Student: The target is a PadR N-terminal domain-containing transcription regulator from a Planctomycetota bacterium: MNLQPLVLALLEGGPLYGYLIAQRARKKAGLKWEEGTLYPLLHKMERGGLVRSEWREAPGERRRKYYALTRSGHAALAGARTDWREQVKAVSRILLGGRHADAR

The starting antibody Fv, numbered sequentially along each chain, is: VH: EVQLQQFGAELVKPGASVKISCKASGYGVEYLVIDWVKQSHGKSLEWIGDIGLDPGLKVYNQKFKGKATLTVDKSSSTAYMELRSLTSEDTAIYYCAREGIFSYDHWGQGTSVTVSS VL: DIVMTQSPSSLSVSAGEKVTMSCKSSQSRTPSDDANYLFAWYQQKPGQPPKLLISGATIRESGVPDRFTGSGSGTDFTLTISSVQAEDLAVYYCQNHGGLMATFGAGTKLELK

In silico complex, binder last:
Amino acid sequence: MNLQPLVLALLEGGPLYGYLIAQRARKKAGLKWEEGTLYPLLHKMERGGLVRSEWREAPGERRRKYYALTRSGHAALAGARTDWREQVKAVSRILLGGRHADAR
Amino acid sequence: EVQLQQFGAELVKPGASVKISCKASGYGVEYLVIDWVKQSHGKSLEWIGDIGLDPGLKVYNQKFKGKATLTVDKSSSTAYMELRSLTSEDTAIYYCAREGIFSYDHWGQGTSVTVSS
Amino acid sequence: DIVMTQSPSSLSVSAGEKVTMSCKSSQSRTPSDDANYLFAWYQQKPGQPPKLLISGATIRESGVPDRFTGSGSGTDFTLTISSVQAEDLAVYYCQNHGGLMATFGAGTKLELK
């Protein structure tokens, strides 16, 4: 499973630190991402220019490493959504025989 | 700890092109995203676009497509902006800035571009 | 398009006075982590590049004096200088840092009488 589009989508709303990214994946879709999966992916995405990271201390909070989309990361998310919509459409024509889809 | 170096002034003729530079130095520069910002005399700051130093992915403000071209030389950690078909409307100071997640936390000194007839 | 509206456009005050300036965003933004707005204040002195004062609407950058305070939420943000000093003469810009575009306000010019 390619998790990169999902991480892009979870970061669309703004910066998050790694624990929050994993928590939201669990809450939204029941996906359980381990640190050994998520952080290497975040590093790869940063090396690819799709995300950036920086350390941040909020008042009264311990220091955390935040991740955010670059503007190129936002473009990649839009492309990934387009690709997914086309894939779902094509697969549905074969697998579901053109039955009603939730693509309205 | 990151430093952005720009050089001070370019005097150019209408219709010409100019290429200005922003050299990044310091720790951790390979993942930097560099933003370019225009400031005409007595006016506010206007975002032009951004570019990552490696792998050089870029995004433009639609207003500046066709006017500005952003490139990088990753071996020297230098971002470039080329302005083409210069007019008096392009006379401004052009800043590069490091894009942090929450702000532009470091700025170059700016390059003054003067387009004179 | 997000528009940042600053007011007033200029202020003339005496040293030691309290100064308040405002910035309004055309779109409300909720912080993704419930704590950090993507909103910043910059100071620009004559002949210099902008200098970051405050990020996250309220967090002072290292080295920024305590007299500078950022506040606000949603669409309405305020920069306060509790006791203006001569070195504070500058134009102050607010900025929406989030999303697809960086958008700056038109600036508030601070002058001393």

How does it sit?

Tutor: The structures are computed, so every binding effect is a prediction rather than a measurement. VH D35, D50 and E99 form salt bridges with the target's helical R71, and E99 also pairs with R52. In CDR-H3, VH I101 lies along the target strands around E54 and Y66, while F102 touches P15, R56 and Y66. CDR-H2 covers target G48, G49 and S72, and VL contacts include P15, R56 and H74. This is our baseline.

Student: Do VH K58R and Y104L make a weaker binder?

Tutor: Yes, it is predicted to be weaker. VH 58 only grazes target S72 either way, and the leucine loses the tyrosine's faint contact with R71. VH D105 also comes near target E54, so repulsion may contribute.

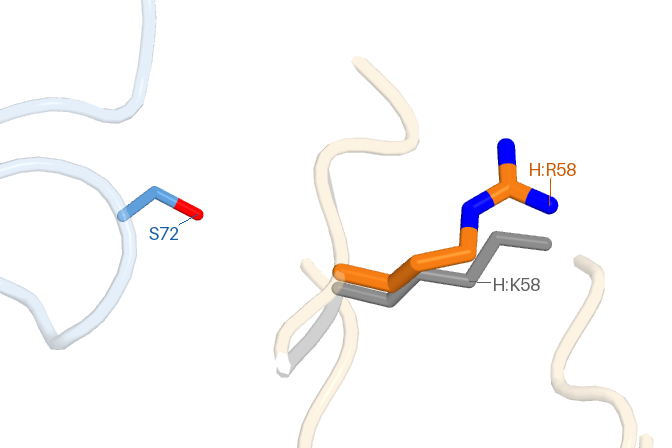
VH K58R beside target S72, with the old side chain gray, the new one orange and target residues blue. Dashes in these pictures mark polar contacts in a single prediction; a bond that most other predictions lack is treated as absent in the text.

Student: Does the variant with VH E99D and G100F bind more tightly?

Tutor: No, far less tightly in the prediction, with no reliable pose. The shorter aspartate may miss target R52 and R71, which E99 reaches, or phenylalanine may crowd R52 and E54.

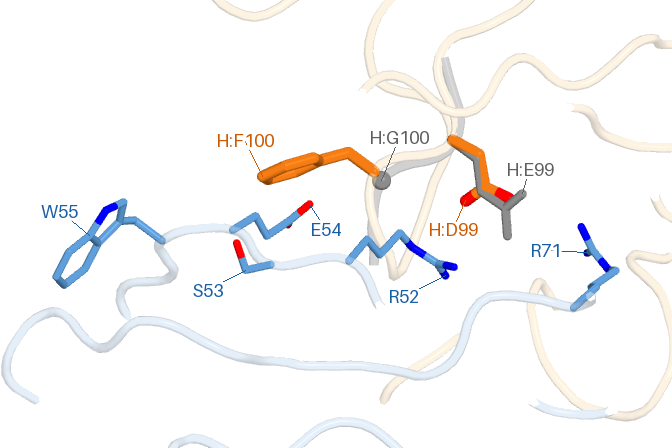
VH E99D and G100F overlaid on the baseline pose, near target R52, E54 and R71.

Student: Do VH V33I and D50K with VL L100I loosen the hold?

Tutor: Yes, the predicted hold is greatly reduced, and the placement becomes uncertain. Lysine puts positive charge where D50 pairs with target R71, a plausible cause. However, the other replacements alter side chains beside target T70 and H74.

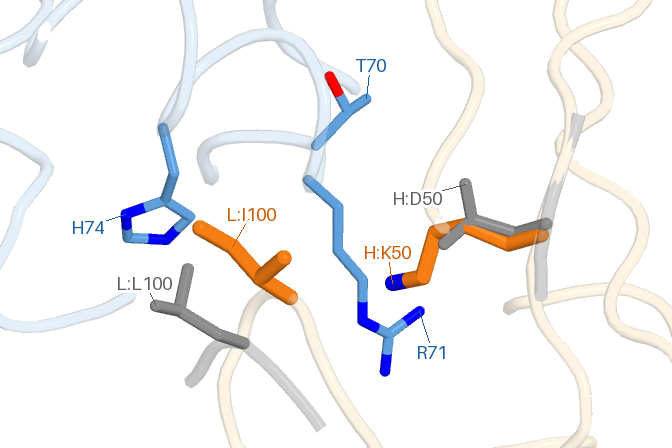
VL L100I and VH D50K overlaid on the baseline pose, near target T70, R71 and H74.

Student: Does VH F102W weaken binding?

Tutor: No, it is predicted to strengthen it. Tryptophan meets the same target residues, P15, R56 and Y66, and its larger ring probably covers them more fully. This becomes the baseline.

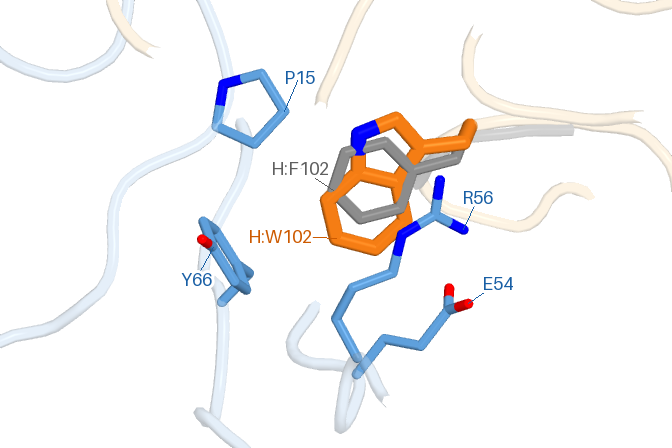
VH F102W with target P15, E54, R56 and Y66.

Student: Is binding tighter with VH P55N and VL A35D?

Tutor: No, it is modelled as much looser, without a dependable pose. The proline resting on target G48 is gone, perhaps along with some CDR-H2 rigidity. VL A35 has no lasting target contact to lose.

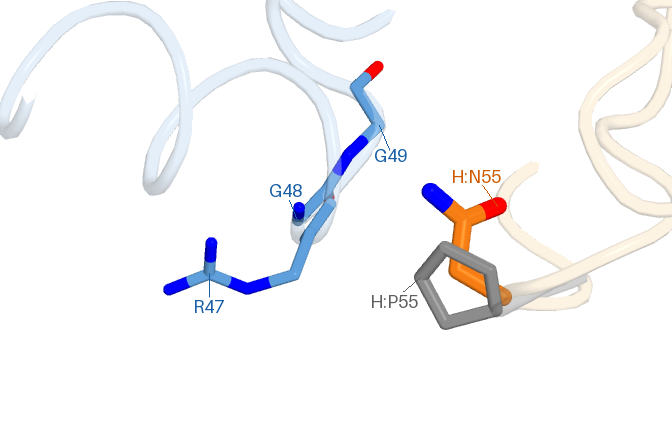
VH P55N overlaid on the baseline pose, near target R47, G48 and G49.

Student: Does VH G52F reduce the hold?

Tutor: Yes, sharply, by prediction. The glycine makes no consistent contact, whereas phenylalanine lies against target G49 and T70. Those added contacts do not explain the loss.

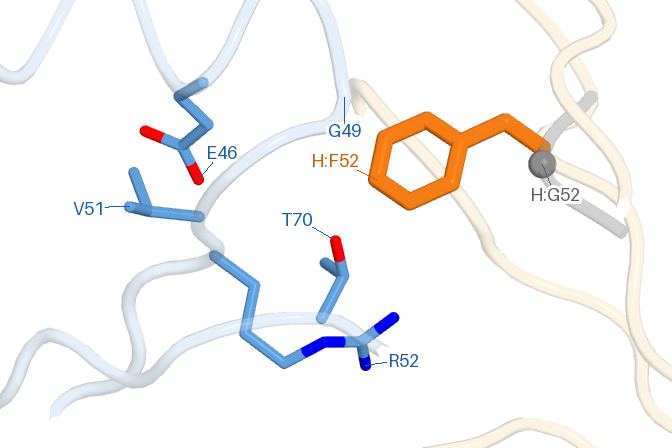
VH G52F with target E46, G49, V51, R52 and T70.

Student: Do VH G100E and VL S32G give a weaker binder?

Tutor: Yes, a far weaker one in the model. Glutamate gains a salt bridge with target R52 but sits near the negative E54. Neighboring VH I101 loses its backbone hydrogen bond to E54 and its packing against Y66 and Y67, suggesting a displaced loop. VL 32 also loses its hydrogen bond to target R24.

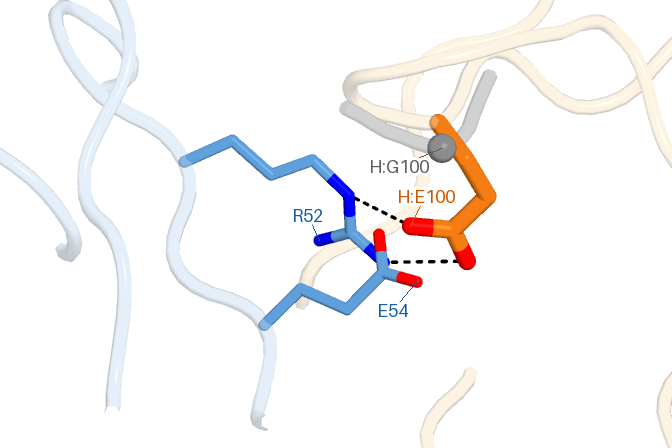
VH G100E beside target R52 and E54.

Student: Does combining VH D50K and K58P with VL N36D tighten binding?

Tutor: No, predicted binding falls steeply, and no convincing pose emerges. Lysine again faces target R71, though proline could also distort CDR-H2. VH K58 and VL N36 only brush target S72 and R56, respectively.

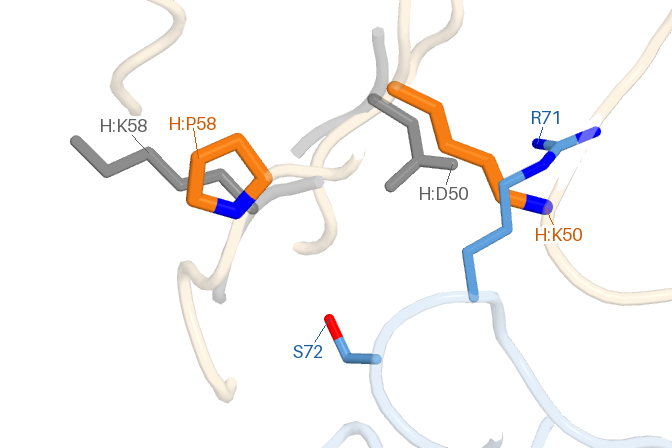
VH D50K and K58P overlaid on the baseline pose, near target R71 and S72.

Student: Do VH V33Q and W102D lessen the hold?

Tutor: No, the computed hold is about the same. Aspartate trades the ring's packing for a salt bridge with target R56, and glutamine adds T70 to the valine's R52 contact. VH D35 and D50 lose their salt bridges to R71, while Y104 gains a hydrogen bond to it. Gains and losses may cancel. The baseline keeps V33 and W102.

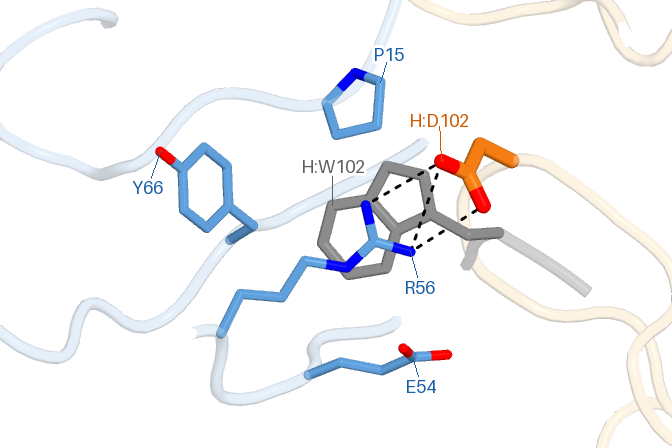
VH W102D with target P15, E54, R56 and Y66.

Student: Is VH P55N alone a weaker binder?

Tutor: Yes, it is expected to be much weaker. Proline's packing on target G48 gives way to glancing contact with G48 and G49. VH Y31 loses target R47, and VH D35 its salt bridge to R71, so the effect seems to spread beyond the loop.

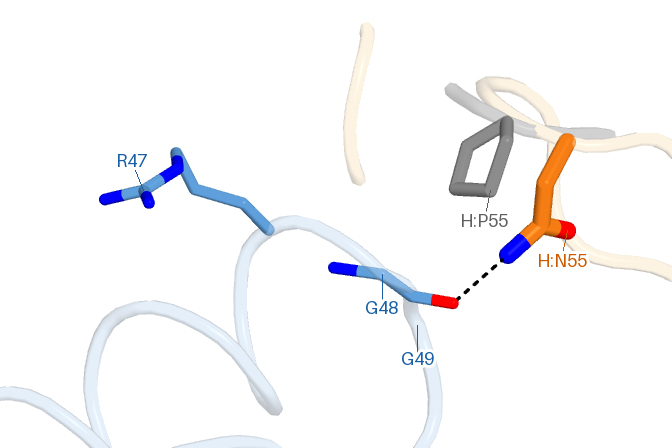
VH P55N beside target R47, G48 and G49.

Student: Do VH V33I and L57P with VL L100F bind more tightly?

Tutor: No, much less tightly, as modelled. VH 33 shifts from target R52 to T70. Proline gains a backbone hydrogen bond to S72 but gives up G49, and VH P55 loses G48. VL 100 keeps its contacts with R71 and H74, so a reshaped CDR-H2 is one suspect.

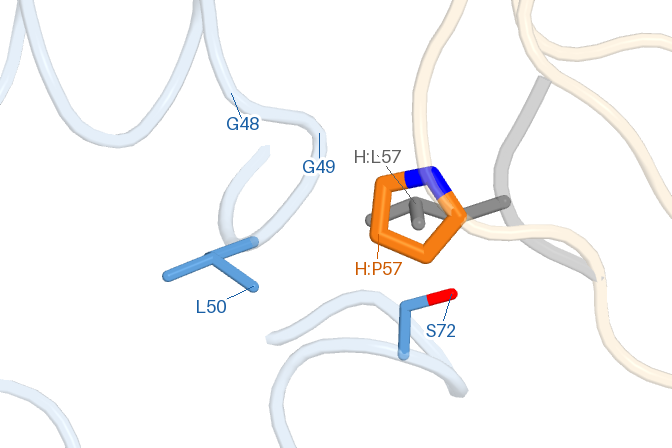
VH L57P with target G48, G49, L50 and S72.

Student: Do VH E30T and E99S reduce the hold?

Tutor: No, the predicted hold becomes firmer, and both enter the baseline. VH 99 exchanges a salt bridge to target R71 for side-chain and backbone hydrogen bonds with R52. A small polar residue may fit that strand better. VH 30 has no persistent contact either way, though an indirect contribution remains possible.

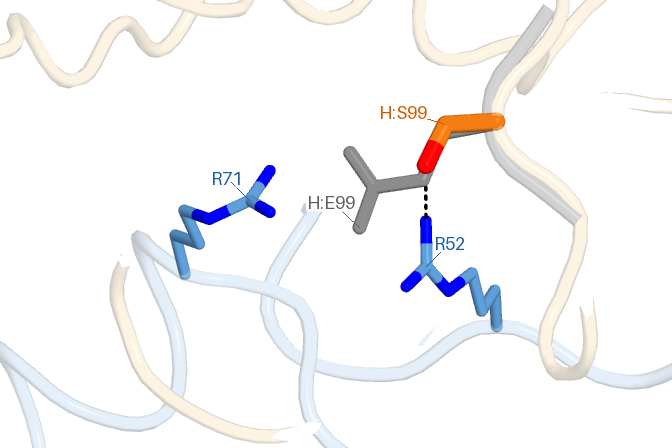
VH E99S with target R52 and R71.

Student: Do VH L57I and VL S55D weaken the binder?

Tutor: Yes, according to the prediction. Leucine rests against target G49 and S72, but isoleucine, branching nearer the backbone, only skims G48 and S72. At VL 55, in the framework, a hydrogen bond to target R56 becomes a salt bridge, which may not repay the lost packing.

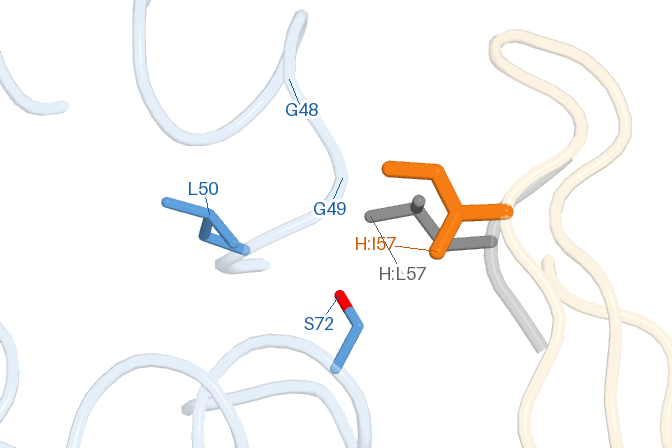
VH L57I with target G48, G49, L50 and S72.

Student: Is binding tighter with VH S99W and W102M?

Tutor: No, it is computed to be far looser, with no trustworthy pose. The pair removes the serine that hydrogen-bonds to target R52 and the ring covering P15, R56 and Y66. Either could matter.

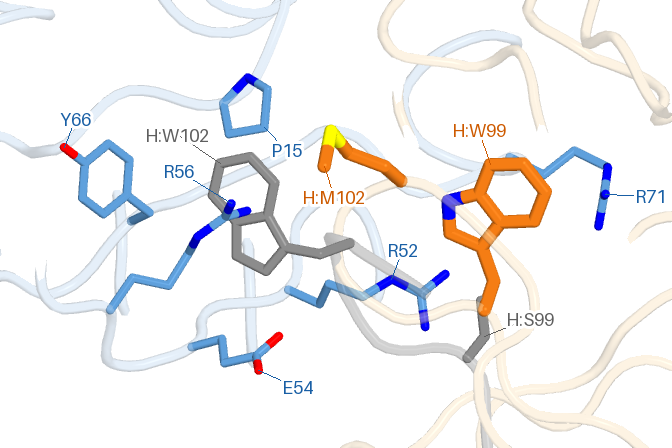
VH W102M and S99W overlaid on the baseline pose, near target P15, R52, E54, R56, Y66 and R71.

Student: Do VH G52F, P55N and Y104T diminish the hold?

Tutor: No, the modelled hold is firmer, making this the baseline. Phenylalanine now lies across target R47, G48 and G49, and asparagine hydrogen-bonds to the G48 backbone. Threonine drops a faint R71 contact. VH R98 gains a salt bridge with target E54 and VL H97 a backbone hydrogen bond to R71, while VH D35 loses its R71 bridge.

G52F and P55N each fare badly alone, so they may accommodate each other. But Y104T and the intervening E30T and E99S are also present, so the cause is not isolated.

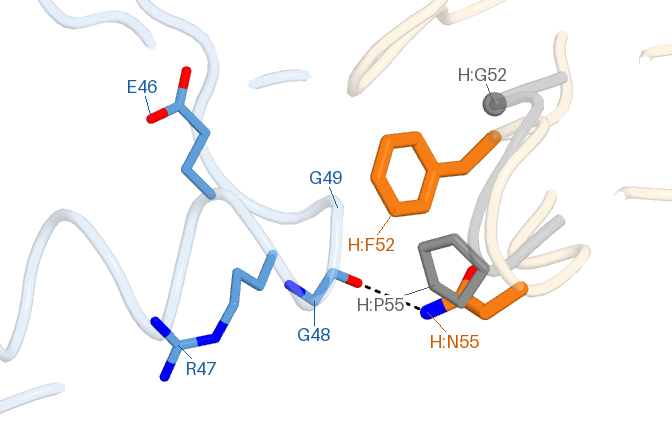
VH G52F and P55N with target E46, R47, G48 and G49.

Student: Do VL T30L and G56W make it weaker?

Tutor: Yes, weaker in the prediction. Both turn marginal contacts into packing, leucine against target G13 and tryptophan against R56 and Y66. The contacts leave the decline unexplained.

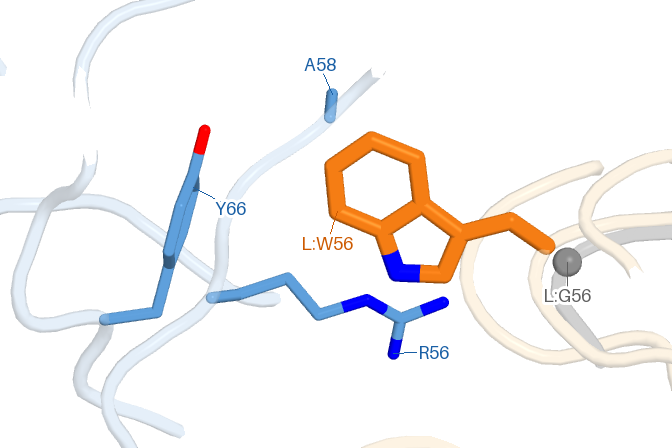
VL G56W with target R56, A58 and Y66.

Student: Does VH S99W alone bind more tightly?

Tutor: No, it is predicted to bind less tightly. Tryptophan packs against target R52, L69 and T70, but the serine's hydrogen bonds to R52 disappear. So do those from VH G100 to R52 and VL H97 to R71. Extra bulk and a new VH Y31 backbone bond to R52 apparently cannot compensate.

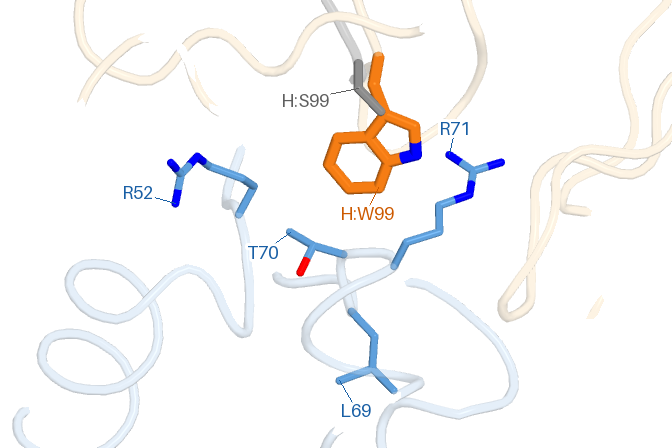
VH S99W with target R52, L69, T70 and R71.

Student: Which design is best overall?

Tutor: The one carrying VH E30T, G52F, P55N, E99S, F102W and Y104T, with VL unchanged. Its interface is confidently modelled, and it is predicted to bind far better than the start: VH: EVQLQQFGAELVKPGASVKISCKASGYGVTYLVIDWVKQSHGKSLEWIGDIFLDNGLKVYNQKFKGKATLTVDKSSSTAYMELRSLTSEDTAIYYCARSGIWSTDHWGQGTSVTVSS VL: DIVMTQSPSSLSVSAGEKVTMSCKSSQSRTPSDDANYLFAWYQQKPGQPPKLLISGATIRESGVPDRFTGSGSGTDFTLTISSVQAEDLAVYYCQNHGGLMATFGAGTKLELK

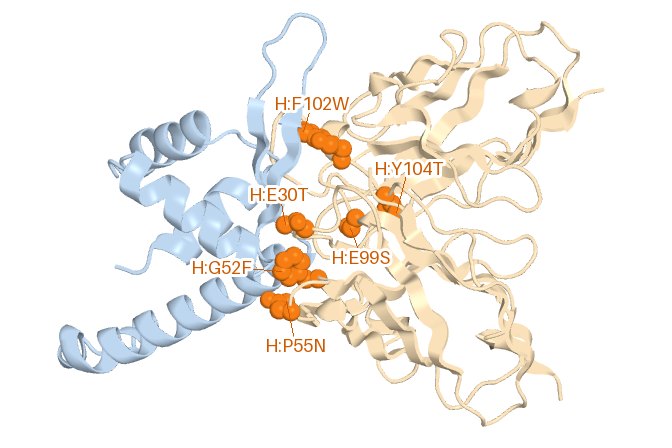
The final complex, with the target pale blue, the binder pale orange and side chains that differ from the start as orange spheres.

Student: What does this target want from a binder?

Tutor: The predictions favor a CDR-H3 fitted closely to the target strands: small, polar VH S99 and glycine at 100 bonding to R52, hydrophobic I101 with its backbone bonded to E54, and R98 pairing with E54. A large aromatic at VH 102, over P15, R56 and Y66, is the only improvement traced to a single replacement, although aspartate is tolerated alongside V33Q.

Around target R71, they favor acidic VH D50, packing from VH W47 and V59, and backbone hydrogen bonds from VL 97 to 99, with VL L100 against H74 and A75. Along target R47 to G49, they favor aromatic VH F52 with polar N55, in the final combination, and leucine at VH 57 beside S72.

They disfavor tryptophan at VH 99 and either G52F or P55N alone. Variants with lysine at VH 50, a large or acidic residue at VH 100, or proline at VH 57 or 58 also fare poorly, though always with other replacements. Added packing or a new salt bridge does not by itself promise tighter predicted binding.